# Fitting a nanobody to a DUF3859 protein

A tyrosine sits on an exposed strand of a DUF3859 domain-containing protein from Marinifilaceae, with acidic side chains close by. Here a nanobody against that site is changed a swap or two at a time, and each variant is compared with the incumbent, the best design so far. Every structure and outcome is a computational prediction, and none comes from an assay.

Target sequence: MNIKIVDYGICKAIGETKKDIVPGSTTGYFLLSDDMEFVEKTDVIHPTTGLSFGISYQFSQDSEEAKLVDFVCRIRHPKLVNPVTKEQFTETTEEKDCYSDELGYDFYTFELDWEMQLGEWIFEIIYDDQIMCSQTFTLKE

Starting nanobody: EVQLVESGGGLVQTGDSLRLSCAASGSVIKNNEPAWFRQAPGKQRELVARVTSDGGEAYADFAKVRFTISRDTAKQTVYLQMSSLRPEDTAVYYCAVKIYKKLYWGQGTQVTVSS

Computed backbone of the complex, before any changes:
Amino acid sequence: MNIKIVDYGICKAIGETKKDIVPGSTTGYFLLSDDMEFVEKTDVIHPTTGLSFGISYQFSQDSEEAKLVDFVCRIRHPKLVNPVTKEQFTETTEEKDCYSDELGYDFYTFELDWEMQLGEWIFEIIYDDQIMCSQTFTLKE
Amino acid sequence: EVQLVESGGGLVQTGDSLRLSCAASGSVIKNNEPAWFRQAPGKQRELVARVTSDGGEAYADFAKVRFTISRDTAKQTVYLQMSSLRPEDTAVYYCAVKIYKKLYWGQGTQVTVSS
Repeated sequence: MNIKIVDYGICKAIGETKKDIVPGSTTGYFLLSDDMEFVEKTDVIHPTTGLSFGISYQFSQDSEEAKLVDFVCRIRHPKLVNPVTKEQFTETTEEKDCYSDELGYDFYTFELDWEMQLGEWIFEIIYDDQIMCSQTFTLKE
Repeated sequence: EVQLVESGGGLVQTGDSLRLSCAASGSVIKNNEPAWFRQAPGKQRELVARVTSDGGEAYADFAKVRFTISRDTAKQTVYLQMSSLRPEDTAVYYCAVKIYKKLYWGQGTQVTVSS
């Protein structure tokens, strides 16, 4: 099983998004979207409220047989402190699945000022306890 | 809330046919990508068949010839027609639907194929 990044940069949801409440996560929720459009290929991000950025990726294997793949998306980032819970995070992780014949997406959307910490934001795809691919973004003013 | 209820499982003999049904709440089957999975004892859950985003169908290799996924959007029901059943097809069969890139699962129905 190989995983490769197909696109990265500034993106936006096609259609509606839904909040999935996840107690104990960085913000307490994840934003879910069926599809994302990449609007600018860049690894330099100037954060502002409502901006989304991330990666698309695809699993590859010798067979054209469709399979469901379970994996982890991890974003390593500068220290974030949730002002409500007082918890500190240097990474944000999400357990995900994807059909092997479809594109997967992993993205972060800035909704609150405390999330917009400058520095390196590293998106990683972890399969079978191994980092299979990664993309580094630099957040700056 | 998403609810999925499978039916039609049971004990059959090698060579028999069996049709599984999955009733879904709301407009879930019409608007989304339903699928069938199975899990044999001691094995990982595996995809059997699914409806693709373009409205087509995709199958696991073991299912391509013998199994057919279909749906009735008026009844909000997805089907798995299984033919030429073999003892290796013995498993719990699960209905699933993908909504906002998240899978929702039914409770499963047992299919047992005797020799």

Residues are numbered sequentially along each chain, not by an antibody scheme. The tyrosine is target Tyr99, and the binder's Leu47, Arg50 and Lys98 all begin in contact with it.

## 1. Lys98→Arg/Tyr100→Leu

Both swaps are in the binder's CDR3 loop. Lys98 rests on target Tyr99 and forms a salt bridge with Glu102. Tyr100 lies against target Glu16, Lys18 and Leu32, hydrogen bonding to Glu16 and, through its backbone, to Asp34.

Predicted affinity increases, and this variant becomes the incumbent. Arg98 keeps the lysine's partners and also engages the side chain and backbone of target Asp97. Leu100 sits against target Lys18, Leu32 and Ser33, while binder Lys101 gains a salt bridge to target Glu102. Arginine's broad charged tip plausibly suits this acidic patch, but neither swap can be credited alone.

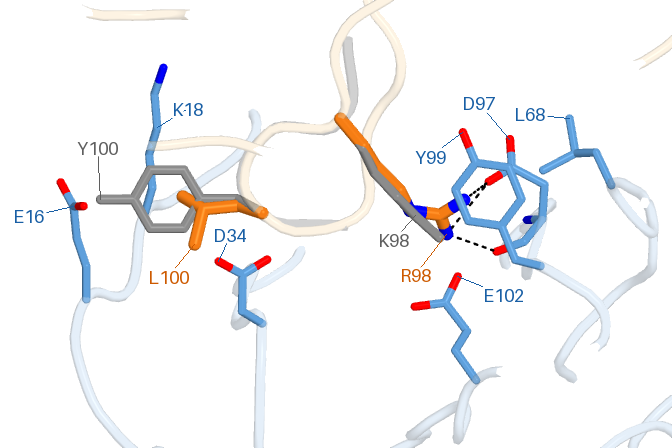
Lys98→Arg/Tyr100→Leu, with old side chains in gray, new ones in orange, and target residues including Lys18, Asp97, Tyr99 and Glu102 in blue. In every panel, a dashed line is a polar contact in that particular model; the discussion ignores those that don't recur across predictions.

## 2. Leu100→Asp

Aspartate replaces the CDR3 leucine that covers target Lys18, Leu32 and Ser33.

The variant is predicted to bind more weakly. Asp100 forms a salt bridge with target Lys18, but gives up the packing and brings a negative charge near target Asp34. Binder Lys101 also loses its bridge. The new ion pair probably cannot repay these costs.

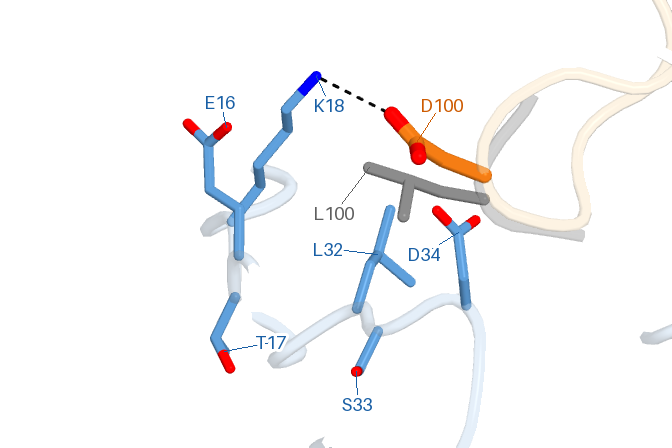
Leu100→Asp beside target Lys18, Leu32, Ser33 and Asp34.

## 3. Arg50→Tyr

In CDR2, Arg50 leans on target Tyr99 and pairs with Asp101.

The swap is computed to be unfavorable. Tyr50 touches target Tyr99 and Ala66 but cannot form the salt bridge, which suggests that charge is worth more here than added aromatic surface.

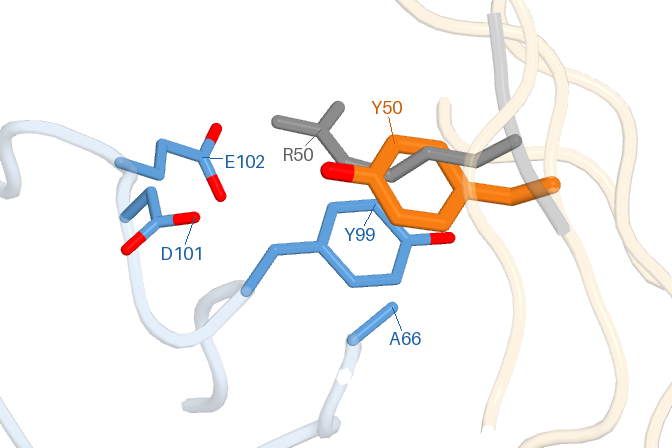
Arg50→Tyr with target Ala66, Tyr99, Asp101 and Glu102.

## 4. Tyr59→Lys

Tyr59, also in CDR2, meets target Ala66 through a hydrogen bond between their backbones.

Predicted affinity is about the same, so the incumbent stays. Lys59 keeps the bond, and binder Lys64 gains one to the backbone of target Glu64. The side chain likely matters little because the main chain makes the contact.

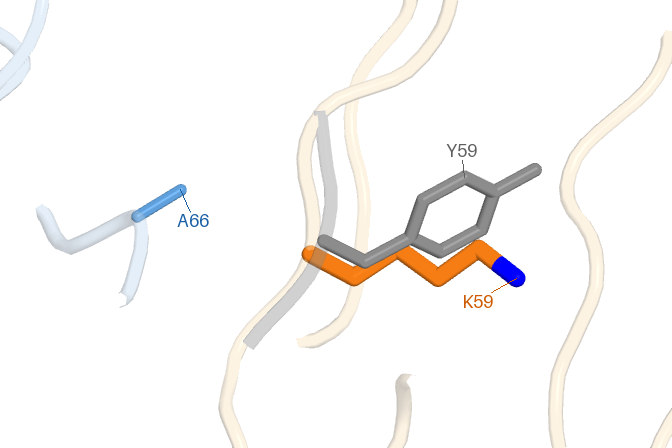
Tyr59→Lys next to target Ala66.

## 5. Lys101→Trp/Leu103→Tyr

Lys101 in CDR3 contacts target Asp34, pairs with Glu102 and hydrogen bonds to the backbone of the target's Leu103. The binder's own Leu103 rests on target Leu68.

Predicted affinity decreases sharply. The nanobody can no longer be placed reliably on the target, so there are no new contacts to read. Trading a well-connected charge for a bulky ring is a plausible cause, though the two swaps cannot be separated.

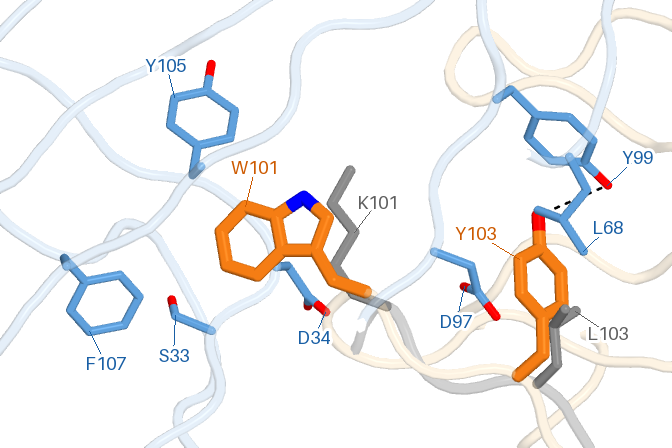
Lys101→Trp/Leu103→Tyr with target Asp34, Leu68, Tyr99 and Tyr105.

## 6. Arg98→His

Arg98 in CDR3 lies against target Tyr99 and forms salt bridges with Asp97 and Glu102.

The swap is computed to be roughly neutral and is not kept. His98 stays on target Tyr99 and hydrogen bonds to Asp97. The arginine's bridges disappear, as do binder Lys101's bridge and binder Leu103's contact with target Leu68. Salt bridges at position 98 therefore seem dispensable when a suitable polar side chain takes over.

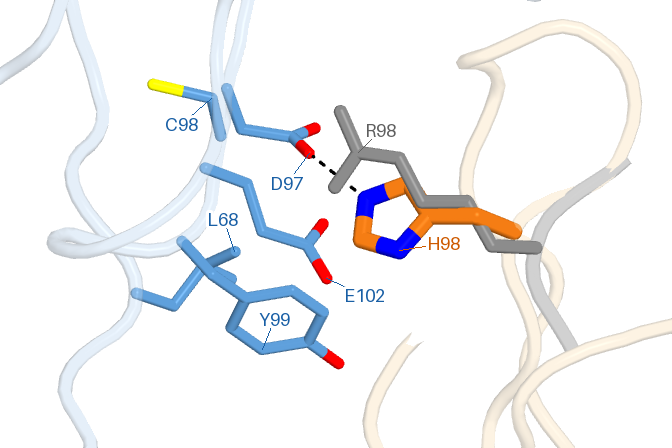
Arg98→His near target Asp97, Tyr99 and Glu102.

## 7. Leu100→Gly

This swap removes the CDR3 side chain that lies across target Lys18, Leu32 and Ser33.

The variant is predicted to bind far more weakly. Gly100 only grazes target Asp34, binder Lys101 loses its hold on that residue, and binder Arg98 loses its bond to the backbone of target Asp97. A hydrogen bond does appear between binder Asp61 and target Ser63. Glycine probably both removes packing and loosens the loop that positions its neighbors.

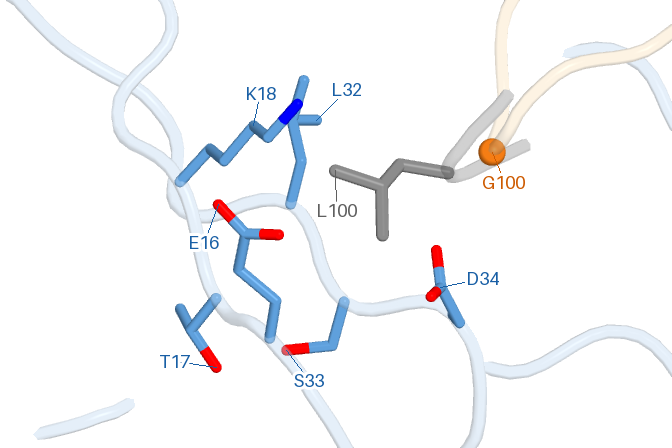
Leu100→Gly with target Lys18, Leu32, Ser33 and Asp34.

## 8. Tyr59→Phe/Arg98→Tyr

Tyr59 in CDR2 has its backbone bond to target Ala66, while Arg98 in CDR3 engages target Asp97, Tyr99 and Glu102.

Together the swaps are computed to be unfavorable. Phe59 preserves the backbone bond. Tyr98 hydrogen bonds to target Asp97 and touches Tyr99 without forming salt bridges, and binder Leu100 slips off target Leu32. Histidine gave up the same bridges at little cost, so the larger ring may be the trouble, although Phe59 could contribute.

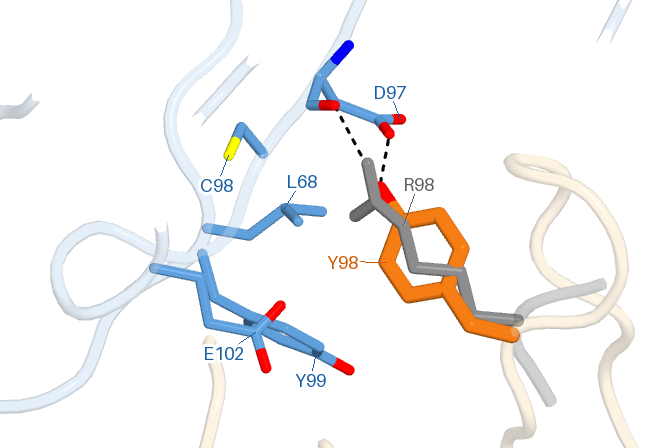
Arg98→Tyr beside target Asp97, Tyr99 and Glu102.

## 9. Arg98→Val

Valine now replaces the CDR3 arginine that spans target Asp97, Tyr99 and Glu102.

A large decrease in predicted affinity follows, and the modelled complex is too uncertain to interpret. Short, branched and nonpolar, valine presumably cannot supply the reach or hydrogen bonding that arginine and histidine offer.

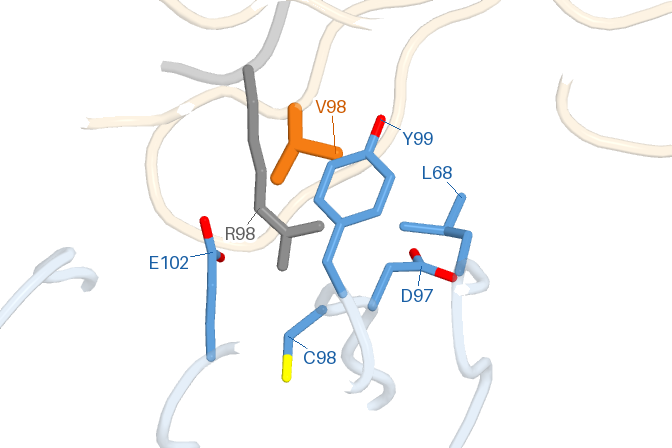
Arg98→Val with target Leu68, Asp97, Tyr99 and Glu102.

## 10. Lys101→Arg

Lys101 in CDR3 touches target Asp34, Glu102 and the backbone of target Leu103.

This variant is predicted to bind more tightly and takes over as the incumbent. Arg101 retains those partners, adds a salt bridge to target Asp35 and lies against target Tyr105. Its longer side chain and flat guanidinium group likely let it link acidic residues on separate target loops.

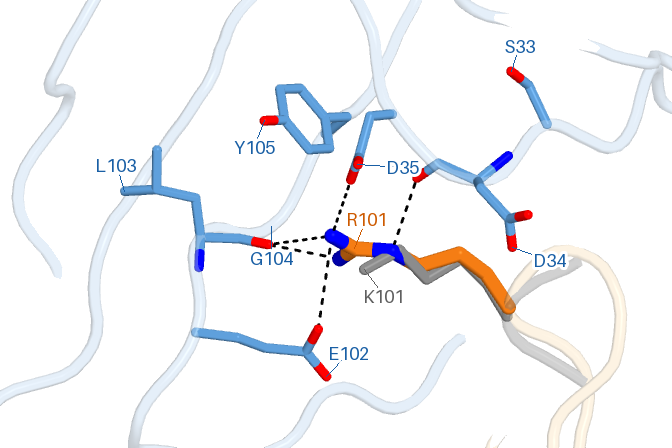
Lys101→Arg among target Asp34, Asp35, Glu102 and Tyr105.

## 11. Arg50→Lys/Arg101→Phe

Arg50 in CDR2 contacts target Tyr99 and Asp101, and Arg101 in CDR3 bridges target Asp35 and Glu102.

The pair is computed to be strongly unfavorable. Lys50 keeps the old contacts and adds a bridge to target Glu102. Phe101 touches target Ser33 and Tyr105 but makes no polar contacts, and binder Arg98 loses target Tyr99 and Glu102. The contacts point to Phe101 as the likelier cause, though it is not tested alone.

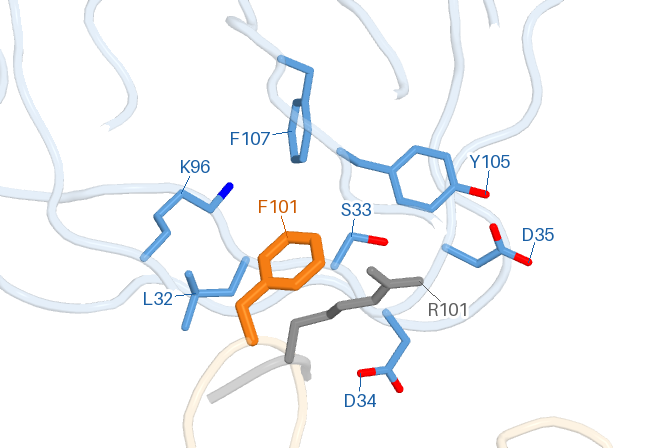
Arg101→Phe with target Ser33, Asp34, Asp35 and Tyr105.

## 12. Ala35→Ile/Arg101→Tyr

Ala35 in CDR1 only brushes target Tyr99, whereas Arg101 in CDR3 engages target Asp34, Asp35, Glu102 and Tyr105.

Predicted affinity decreases steeply, and no dependable binding geometry emerges. Isoleucine may crowd the interface, but every variant with an aromatic residue at binder position 101 has fared badly, suggesting that this acidic spot prefers a positive charge.

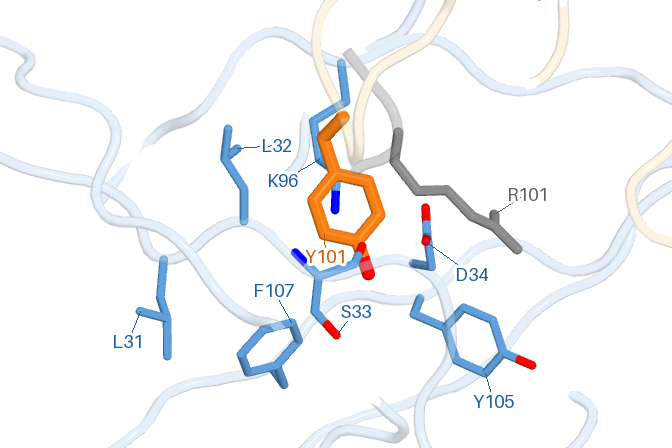
Arg101→Tyr laid onto the earlier design's pose, with target Ser33, Asp34 and Tyr105.

## 13. Leu103→Phe

The binder's Leu103, late in CDR3, sits against target Leu68.

Predicted affinity hardly moves, and leucine stays. Phe103 spreads over target Leu68, Asp97 and Tyr99, while binder Arg101 loses its bridge to target Asp35. The gain and the loss may cancel.

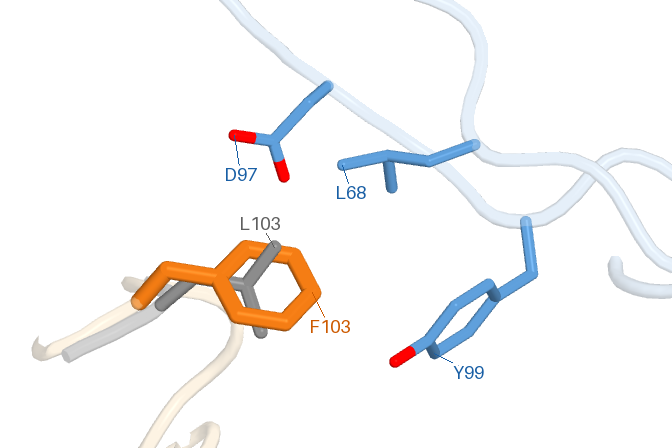
Binder Leu103→Phe with target Leu68, Asp97 and Tyr99.

## 14. Leu103→Ala

The same binder leucine, resting on target Leu68, is shortened to alanine.

The computed effect is again about neutral, leaving the incumbent in place. Ala103 makes a backbone hydrogen bond to target Asp97, and binder Arg98 and Trp105 now touch target Leu68. Binder Leu47 loses target Ala66 and Lys67. Neighbors seem able to cover for the missing side chain.

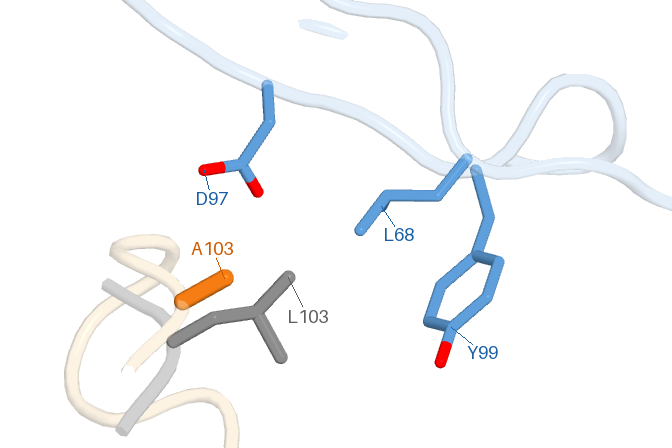
Binder Leu103→Ala beside target Leu68, Asp97 and Tyr99.

## 15. Ala58→Asn

Ala58 in CDR2 makes only glancing contact with target Ala66 and Asp101.

Predicted affinity increases, and the swap is kept. Asn58 merely skims target Ala66. Binder Leu47 loses target Ala66 and Lys67, and binder Leu100 loses its backbone bond to target Asp34. These contacts do not explain the gain.

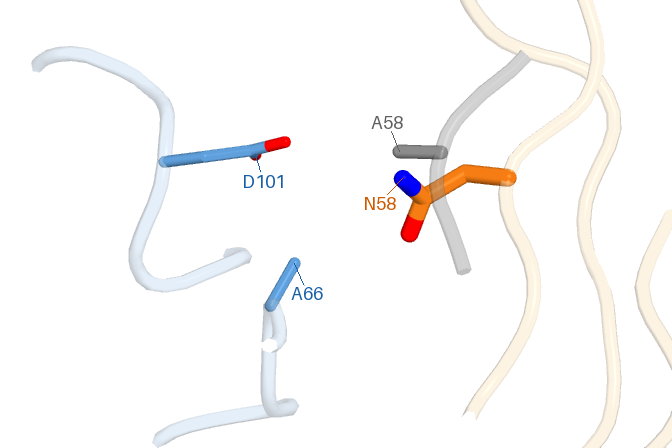
Ala58→Asn near target Ala66 and Asp101.

## What this target wants

The best design carries Ala58→Asn/Lys98→Arg/Tyr100→Leu/Lys101→Arg. It is predicted to bind far more tightly than the start, with a confidently modelled interface.

Final sequence: EVQLVESGGGLVQTGDSLRLSCAASGSVIKNNEPAWFRQAPGKQRELVARVTSDGGENYADFAKVRFTISRDTAKQTVYLQMSSLRPEDTAVYYCAVRILRKLYWGQGTQVTVSS

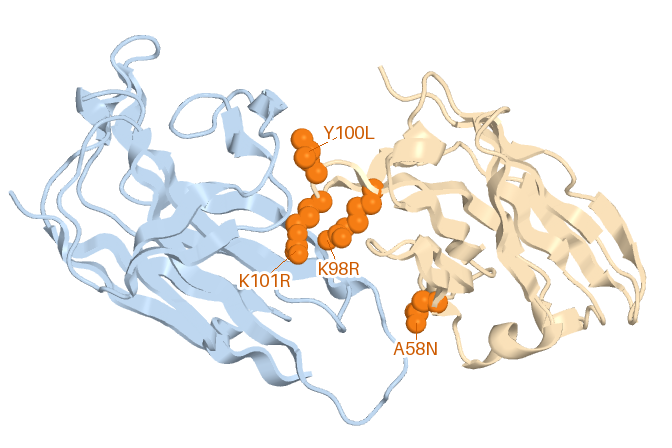
The whole final complex, with the target in pale blue, the binder in pale orange and the side chains that differ from the start as orange spheres.

The predictions favor a binder that packs around target Tyr99 and meets the nearby acids with positive charge. On the binder, Phe37, Leu47, Arg50 and Arg98 all touch that tyrosine. Arg50 pairs with target Asp101, Arg98 with target Glu102, Arg101 with target Asp35 and Glu102, and Lys102 with target Asp20.

Among binder positions, the case for arginine is clearest at 101, where it beats lysine in a single swap. Position 50 appears to prefer a positive charge, 98 takes arginine or histidine, and 100 does well with leucine against target Leu32 and Ser33. Asparagine is favored at 58 for unclear reasons, while 59 and 103 tolerate the single swaps tried.

The predictions argue against tyrosine at 50, valine at 98, and aspartate or glycine at 100. Tyrosine at 98 and aromatic rings at 101 also look best avoided, though that evidence comes only from paired swaps.